Q: What is the target, and where does the binder sit?

A: It is a putative gamma-glutamylcyclotransferase from Synchytrium. A nanobody is modelled against a largely helical site, where acidic side chains border a hydrophobic patch. Every structure and binding outcome here comes from computation rather than experiment.

Q: Here is the target: MTDKPVPLFFYGTLQSPLVYSRVISRHFGSAFTQPKMVPAVLKGYYRRRVKDAVYPAITASPDHQVEGHLAYVQTQKEVDILDVFEGEDYQRTPVKVTLSNNDIVDAHVYVWIAEKDYLEDLEWHLDQFEQQGAPKWVTDIDEFENVDAMRAATK

And the starting nanobody: QVQLQESGGGLVQAGGSLRLSCAASGTIDSIVIMGWYRQAPGKERELVASILNTGTEFYADSVKGRFTISRDNAKNTVYLQMNSLKPEDTAVYYCAVIESLRLRRRKFREYWGQGTQVTVSS

Here is the predicted structure of the unmutated complex.
Amino acid sequence: MTDKPVPLFFYGTLQSPLVYSRVISRHFGSAFTQPKMVPAVLKGYYRRRVKDAVYPAITASPDHQVEGHLAYVQTQKEVDILDVFEGEDYQRTPVKVTLSNNDIVDAHVYVWIAEKDYLEDLEWHLDQFEQQGAPKWVTDIDEFENVDAMRAATK
Amino acid sequence: QVQLQESGGGLVQAGGSLRLSCAASGTIDSIVIMGWYRQAPGKERELVASILNTGTEFYADSVKGRFTISRDNAKNTVYLQMNSLKPEDTAVYYCAVIESLRLRRRKFREYWGQGTQVTVSS
Repeated sequence: MTDKPVPLFFYGTLQSPLVYSRVISRHFGSAFTQPKMVPAVLKGYYRRRVKDAVYPAITASPDHQVEGHLAYVQTQKEVDILDVFEGEDYQRTPVKVTLSNNDIVDAHVYVWIAEKDYLEDLEWHLDQFEQQGAPKWVTDIDEFENVDAMRAATK
Repeated sequence: QVQLQESGGGLVQAGGSLRLSCAASGTIDSIVIMGWYRQAPGKERELVASILNTGTEFYADSVKGRFTISRDNAKNTVYLQMNSLKPEDTAVYYCAVIESLRLRRRKFREYWGQGTQVTVSS
């Protein structure tokens, strides 16, 4: 049975090809490379920084909107991986997003469901993350990891 | 911290079978992903198979239908049953485990085994 593509709205670090490739794709095969992403806007949500983290979160906020990208994730297996990496602080939630041609498309987005006091009153910016955070973060792999076997393998 | 103990590698003739196992021990929060990767001489490390804590399985195309991954969550152990082995399966096989540090909020730790040699002779 062939999976149907799942439309997801990405607003955070997974918009970066470097992050997607390093964190998502390299452990699950080339079929899980970053999908083609097109600009989109999610209305009714507000993006903020997460305290002590390089990644952002969104919560419902009627007077705000979030710029990001729509992508079609090709398999449910890949969505299962994304759910693991987003963790329990986020819930994959049905939404409608607006494309640059004003088409409205059904999609899903990861919405923050943990305590809001972990969210800062500062907006998160992709360009700042890509220039300053992503290269360093990808090298360190998401706060910490045991790298002994990887070092031995790379000789 | 998590320690990985790999076993089951060795020399086998083409068409034969091997079963790899990898047991995780130590202070473990939650193991969300377990898998097997391999690296042949002069090549990059590649995914062979992985399995999520939900049971979702992933396979490289080159091994699909011949290899089967499974896990025993009670023992924190992952297995790779390798059937119909071919000389091109010769590689060092590495176990990998990803732990979710739930108290640390969206923090993950990736552990790798030392590797076990699988050699398939023609």

How do they meet?

A: Numbering each chain sequentially, without an antibody scheme, the binder's CDR2 lies against target Phe28, Lys77, Asp80 and Ile81. Its arginine-rich CDR3 pairs with target Glu86, Glu88 and Asp89. Each trial changes the best binder so far, called the parent.

Q: First comes R109L/Y111L, in CDR3. Arg109 rests on target Glu145, while Tyr111 has no steady contact. A help, a hindrance, or neither?

A: A large predicted hindrance, so the parent stays. No reliable pose emerges, leaving no contacts to show which change is responsible.

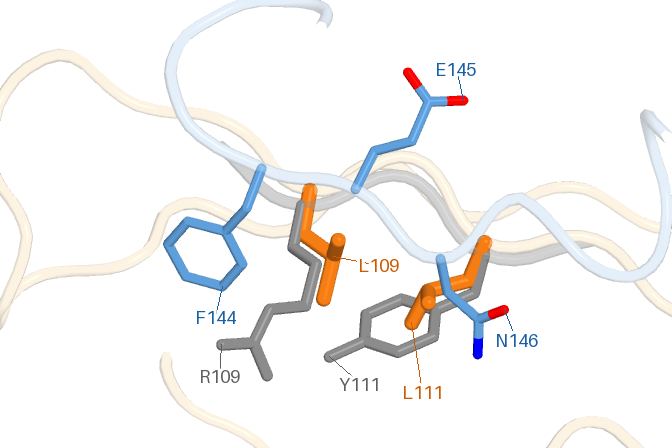
R109L/Y111L on the parent's pose, with old side chains gray, new ones orange, and target Phe144, Glu145 and Asn146 blue. These views use one predicted model apiece and draw its polar contacts as dashes; the text counts only contacts that most of the models share.

Q: In T54I/R106K, CDR2's Thr54 has no steady partner, while CDR3's Arg106 meets target Tyr55, Glu86 and Tyr90. Does this retain, exceed or fall short of the parent's binding?

A: It is predicted to exceed it, and becomes the parent. The pose shifts, and Ile54 reaches target Asp80. Lys106 keeps the salt bridge to target Glu86 and adds contacts with Phe85 and Trp137. Extra packing at either position may explain the gain.

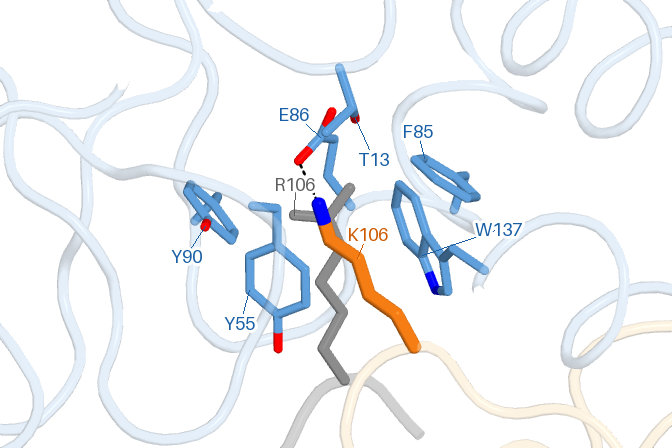
R106K among target Tyr55, Phe85, Glu86, Tyr90 and Trp137.

Q: CDR2's Leu52 touches target Phe28, Asp80 and Val84. CDR3's Arg105 pairs with target Asp89 and leans on Tyr118. Would L52R/R105Y strengthen the grip?

A: No, the predicted grip is far weaker, with no dependable pose. Placing a charge against hydrophobic residues and removing a salt bridge could both hurt.

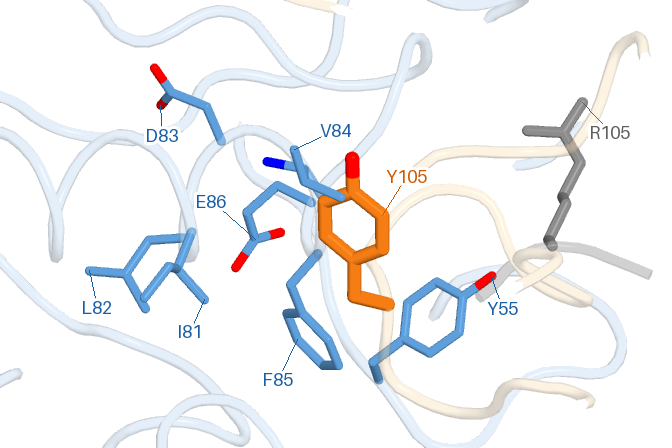
R105Y on the parent's pose, with target Tyr55, Phe85 and Glu86.

Q: What is your verdict on F58M/R105K? CDR2's Phe58 lies against target Phe28, Lys77 and Ile81, and Arg105 still holds target Asp89 and Tyr118.

A: A hindrance to predicted binding. In a shifted pose, Met58 keeps only target Phe28, and Lys105 makes just a backbone hydrogen bond to target Tyr55. The ring's breadth or arginine's reach may be missed.

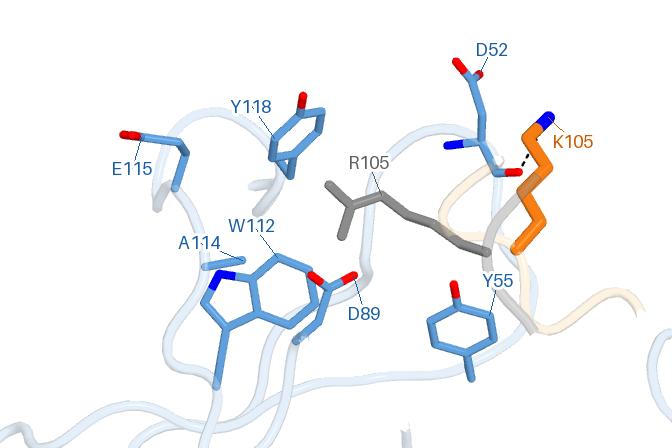
R105K with target Tyr55, Asp89 and Tyr118.

Q: I33V/R104F changes CDR1's Ile33, which touches target Phe28, and CDR3's Arg104, which has no steady contact. How does it compare with the parent?

A: Its computed binding is better, and both changes carry forward. Val33 meets target His27, while Phe104 finds no partner. Binder Leu52 gains target Ile81 and binder Ile54 gains target Val84, but binder Arg102 loses its salt bridge and Lys106 some packing. These mixed contacts do not clearly explain the gain.

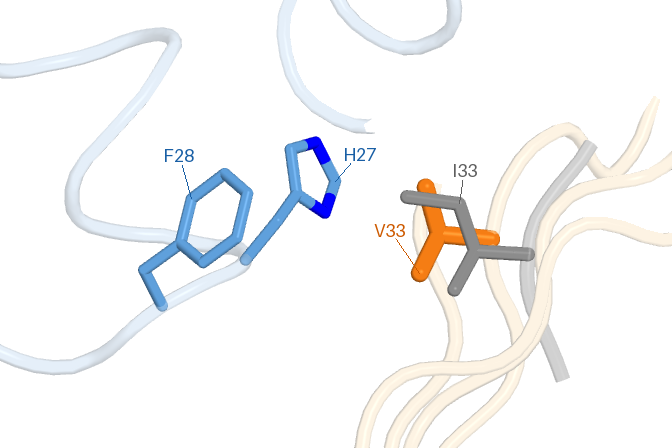
I33V beside target His27 and Phe28.

Q: In CDR2, Leu52 now touches target Asp80, Ile81 and Val84, while Thr56 touches target Lys77 and hydrogen-bonds to Asp80. Would L52N/T56N tighten binding?

A: No, modelled binding is much weaker, and the binder cannot be placed confidently. Polar asparagine probably suits leucine's hydrophobic surroundings poorly, though losing threonine may also matter.

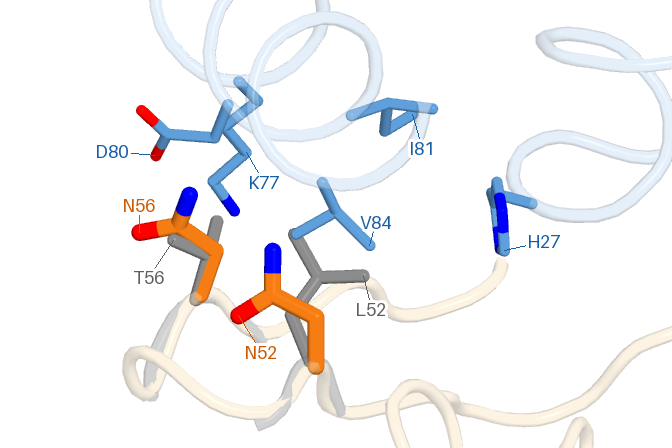
L52N/T56N on the parent's pose, near target Lys77, Asp80, Ile81 and Val84.

Q: L52F/K106Q alters that same leucine, along with Lys106, which pairs with target Glu86 beside Tyr55 and Tyr90. Help or hindrance?

A: A major predicted hindrance, with no settled pose. Neutral glutamine cannot form the salt bridge, and phenylalanine may be too bulky for leucine's place.

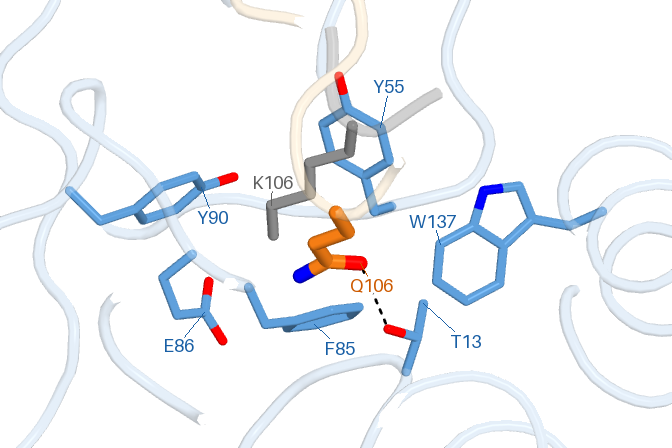
K106Q with target Tyr55, Glu86 and Tyr90.

Q: In CDR3, Ile98 rests on target Arg26, and Arg109 only grazes target Ile141. Does I98F/R109P match, exceed or fall short of the parent?

A: It falls far short in the prediction, and its placement is uncertain. Proline may distort the loop, or the larger ring may crowd the interface.

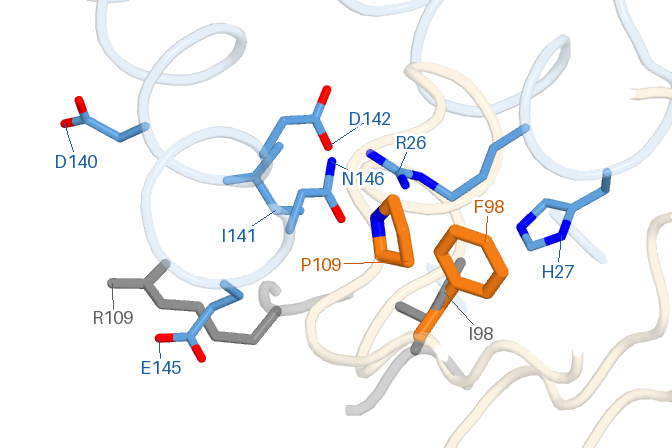
I98F/R109P on the parent's pose, with target Arg26, His27 and Ile141.

Q: Would L52Y/E110P strengthen the hold? Leu52 covers target Asp80, Ile81 and Val84. CDR3's Glu110 pairs with target Arg26, though it sits near the like-charged Asp142.

A: No, the expected hold is far weaker, without a trustworthy pose. Tyrosine may overfill leucine's space, while proline removes a salt bridge and restricts the backbone.

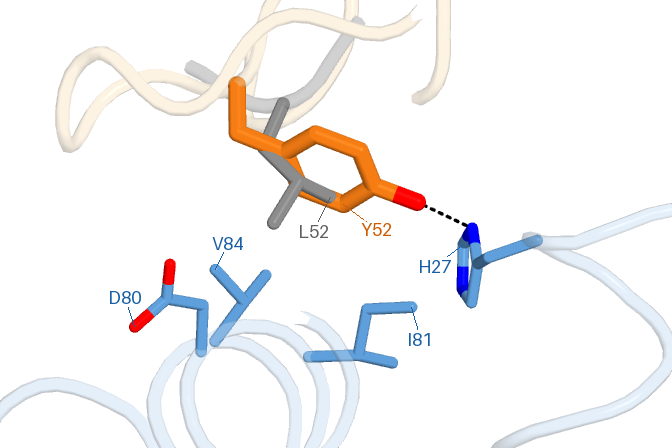
L52Y beside target Asp80, Ile81 and Val84.

Q: And your verdict on F108W/R109Y, in CDR3? Phe108 lies against target Phe85, and Arg109 just brushes target Ile141.

A: A predicted help, making this the parent. The pose shifts: Trp108 spans target Phe28, Val84, Phe85 and Ile141, and Tyr109 lies on target Val147 and Met150. Binder Glu99 also pairs with target Arg151, and binder Phe104 reaches target Met150 and Thr154. Broad rings plausibly cover these hydrophobic surfaces better, though neither change can be credited alone.

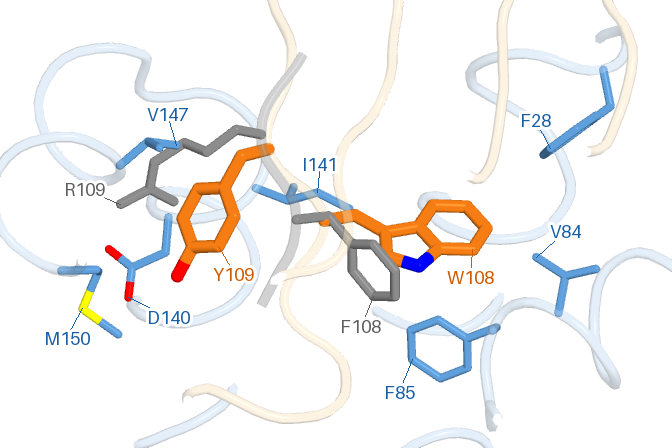
F108W/R109Y among target Phe28, Phe85, Ile141, Val147 and Met150.

Q: Ile54 touches target Asp80 and Val84, and CDR3's Lys107 forms a salt bridge with target Asp140. Does I54T/K107R retain, exceed or fall short of the parent's binding?

A: It is predicted to fall far short. Thr54 scarcely reaches target Val84, Arg107 has no steady partner, and binder Phe58 and Trp108 lose some packing. Reduced hydrophobic contact and the lost salt bridge may both contribute. Keeping a charge does not guarantee keeping its pairing.

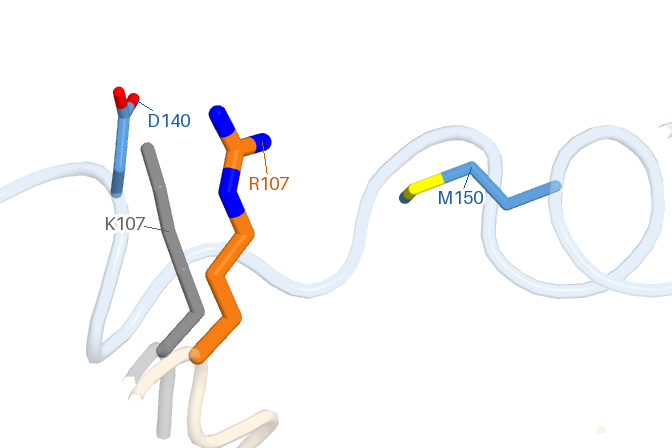
K107R with target Asp140 and Met150.

Q: Would T56N/E110T improve the grip? Thr56 hydrogen-bonds to target Asp80, while Glu110 pairs with target Arg26 and hydrogen-bonds to His27.

A: No, the computed grip weakens greatly, and no convincing pose appears. Disturbing those polar links probably costs more than any relief from repulsion by target Asp142.

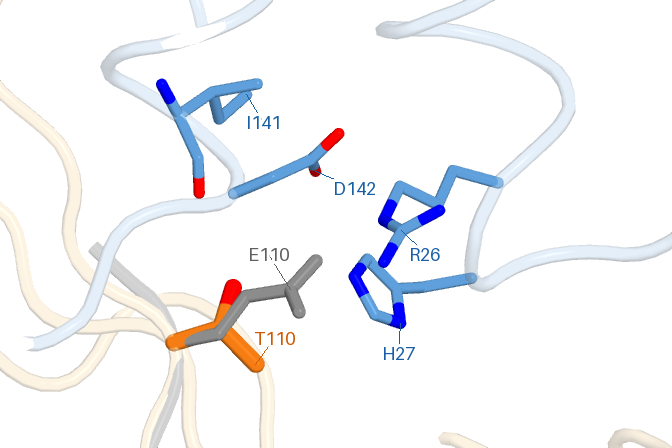
E110T on the parent's pose, near target Arg26, His27 and Asp142.

Q: CDR2's Ser50 hydrogen-bonds to the backbone of target His27. Arg105 engages target Tyr55, Asp89, Trp112 and Tyr118. Does S50D/R105I help or hinder?

A: It greatly hinders predicted binding. The pose moves, with Asp50 still bonding to target His27 and Ile105 touching target Trp137 instead of arginine's partners. The lost salt bridge is a plausible cause, though the new charge at binder position 50 may contribute.

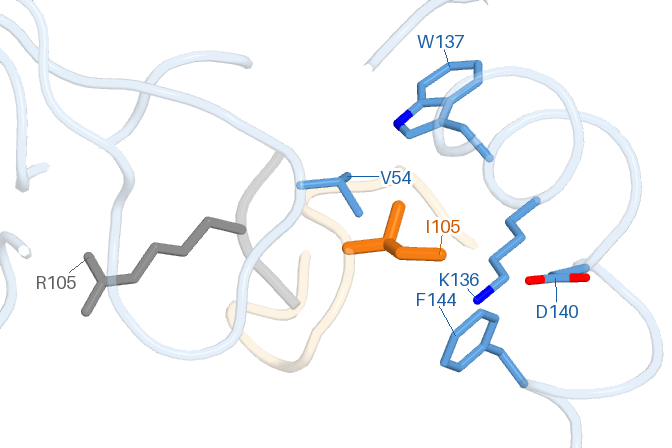
R105I with target Trp137 and Asp140, the parent laid onto the new pose.

Q: CDR3's Leu103 touches target Thr154, and Tyr109 covers target Val147 and Met150. Where does L103G/Y109S stand against the parent?

A: Its modelled binding falls short. Gly103 has no lasting contact, Ser109 only skims target Val147, and binder Trp108 and Tyr111 lose some packing. The smaller residues probably leave this surface poorly covered.

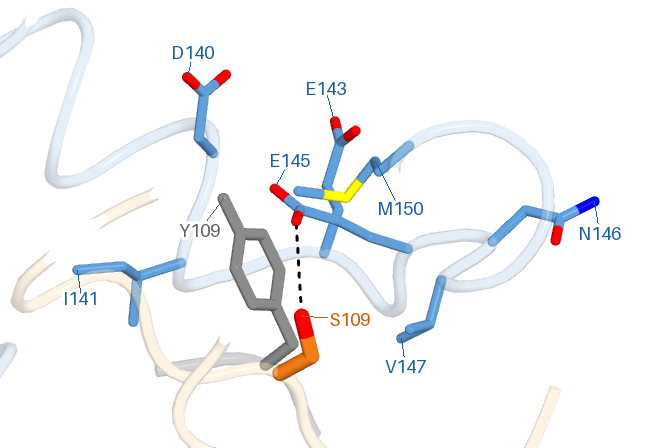
Y109S near target Ile141, Val147 and Met150.

Q: Ile54 rests on target Asp80 and Val84, while Trp108 spans target Phe28, Val84, Phe85 and Ile141. Would I54T/W108R strengthen the grip?

A: No, the predicted grip is much weaker, and the pose is left in doubt. Charged arginine probably suits tryptophan's hydrophobic patch poorly, though the return to threonine may also cost some packing.

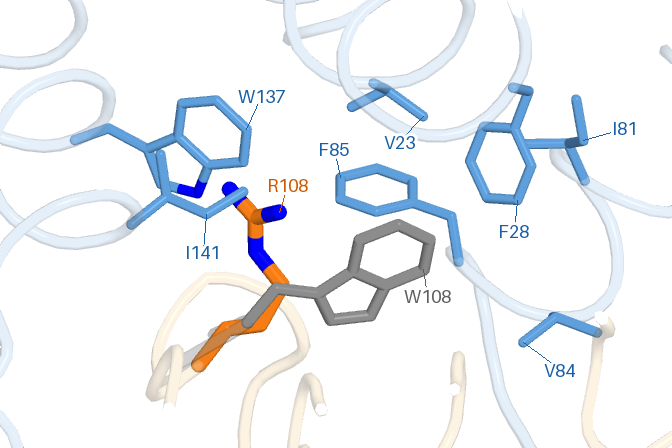
W108R on the parent's pose, among target Phe28, Val84, Phe85 and Ile141.

Q: Is F58Y/Y109F a help, a hindrance, or neither? Phe58 sits among target Phe28, Phe32, Lys77 and Ile81, and Tyr109 lies on target Val147 and Met150.

A: A large hindrance to predicted binding. Tyr58 keeps its neighbours and adds a hydrogen bond to target Lys77's backbone. Phe109 loses target Met150, and binder Tyr37, Leu47 and Phe104 shed some packing. These modest differences do not fully explain so large a drop.

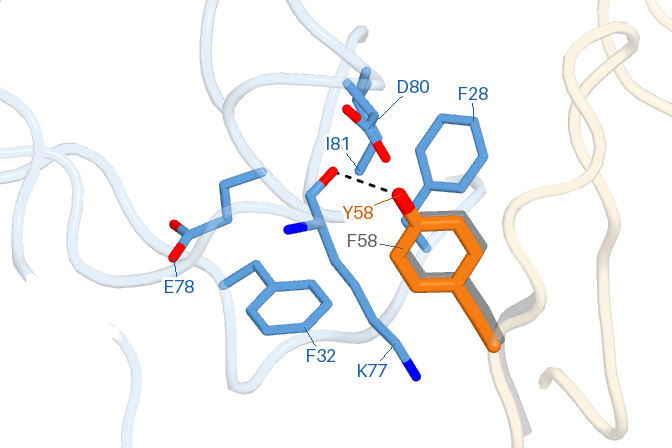
F58Y among target Phe28, Phe32, Lys77 and Ile81.

Q: CDR1's Thr27 makes a backbone hydrogen bond to target Arg151, and Phe104 touches target Met150 and Thr154. Does T27V/F104M retain, exceed or fall short of the parent's binding?

A: It roughly retains it in the prediction, so the parent stays. Val27 has no steady contact, and Met104 trades the ring's packing for a backbone hydrogen bond to target Tyr55. The lost contacts may be minor, or the effects may cancel.

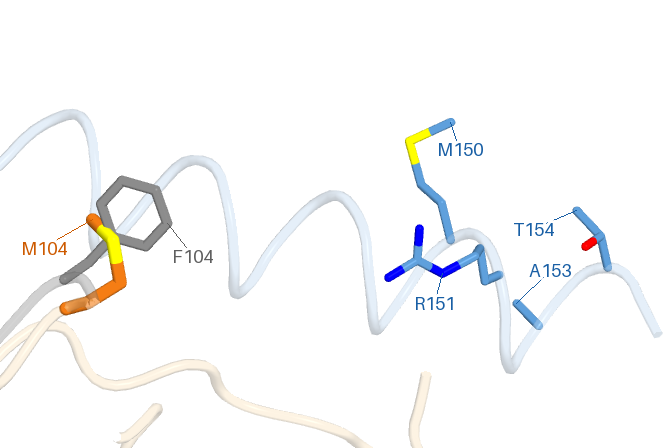
F104M with target Met150, Arg151 and Thr154.

Q: Which design is best overall?

A: The one carrying I33V/T54I/R104F/R106K/F108W/R109Y. It is predicted to bind far better than the start, with a confidently modelled interface.

Its sequence is: QVQLQESGGGLVQAGGSLRLSCAASGTIDSIVVMGWYRQAPGKERELVASILNIGTEFYADSVKGRFTISRDNAKNTVYLQMNSLKPEDTAVYYCAVIESLRLFRKKWYEYWGQGTQVTVSS

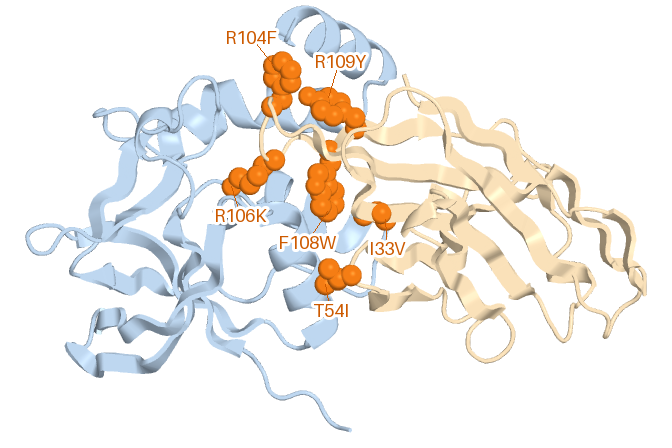
The final complex, with the target pale blue, the binder pale orange, and side chains that differ from the start as orange spheres.

Q: What does this target want from a binder?

A: The predictions favor hydrophobic coverage flanked by well-placed charges, although paired changes leave each position's role an inference. In CDR2, they favor aliphatic Leu52 and Ile54 and aromatic Phe58 covering target Phe28, Ile81 and Val84, with binder Thr56 hydrogen-bonding to target Asp80. In CDR3, they favor large rings: Trp108 against target Phe85 and Ile141, and Tyr109 against target Val147 and Met150. Around these, binder Arg105, Lys106, Lys107 and Glu110 pair with target Asp89, Glu86, Asp140 and Arg26, respectively.

They argue against polar, charged or aromatic replacements for binder Leu52, arginine at position 108, prolines at 109 or 110, and neutralizing those salt bridges. Even lysine and arginine should not be assumed interchangeable.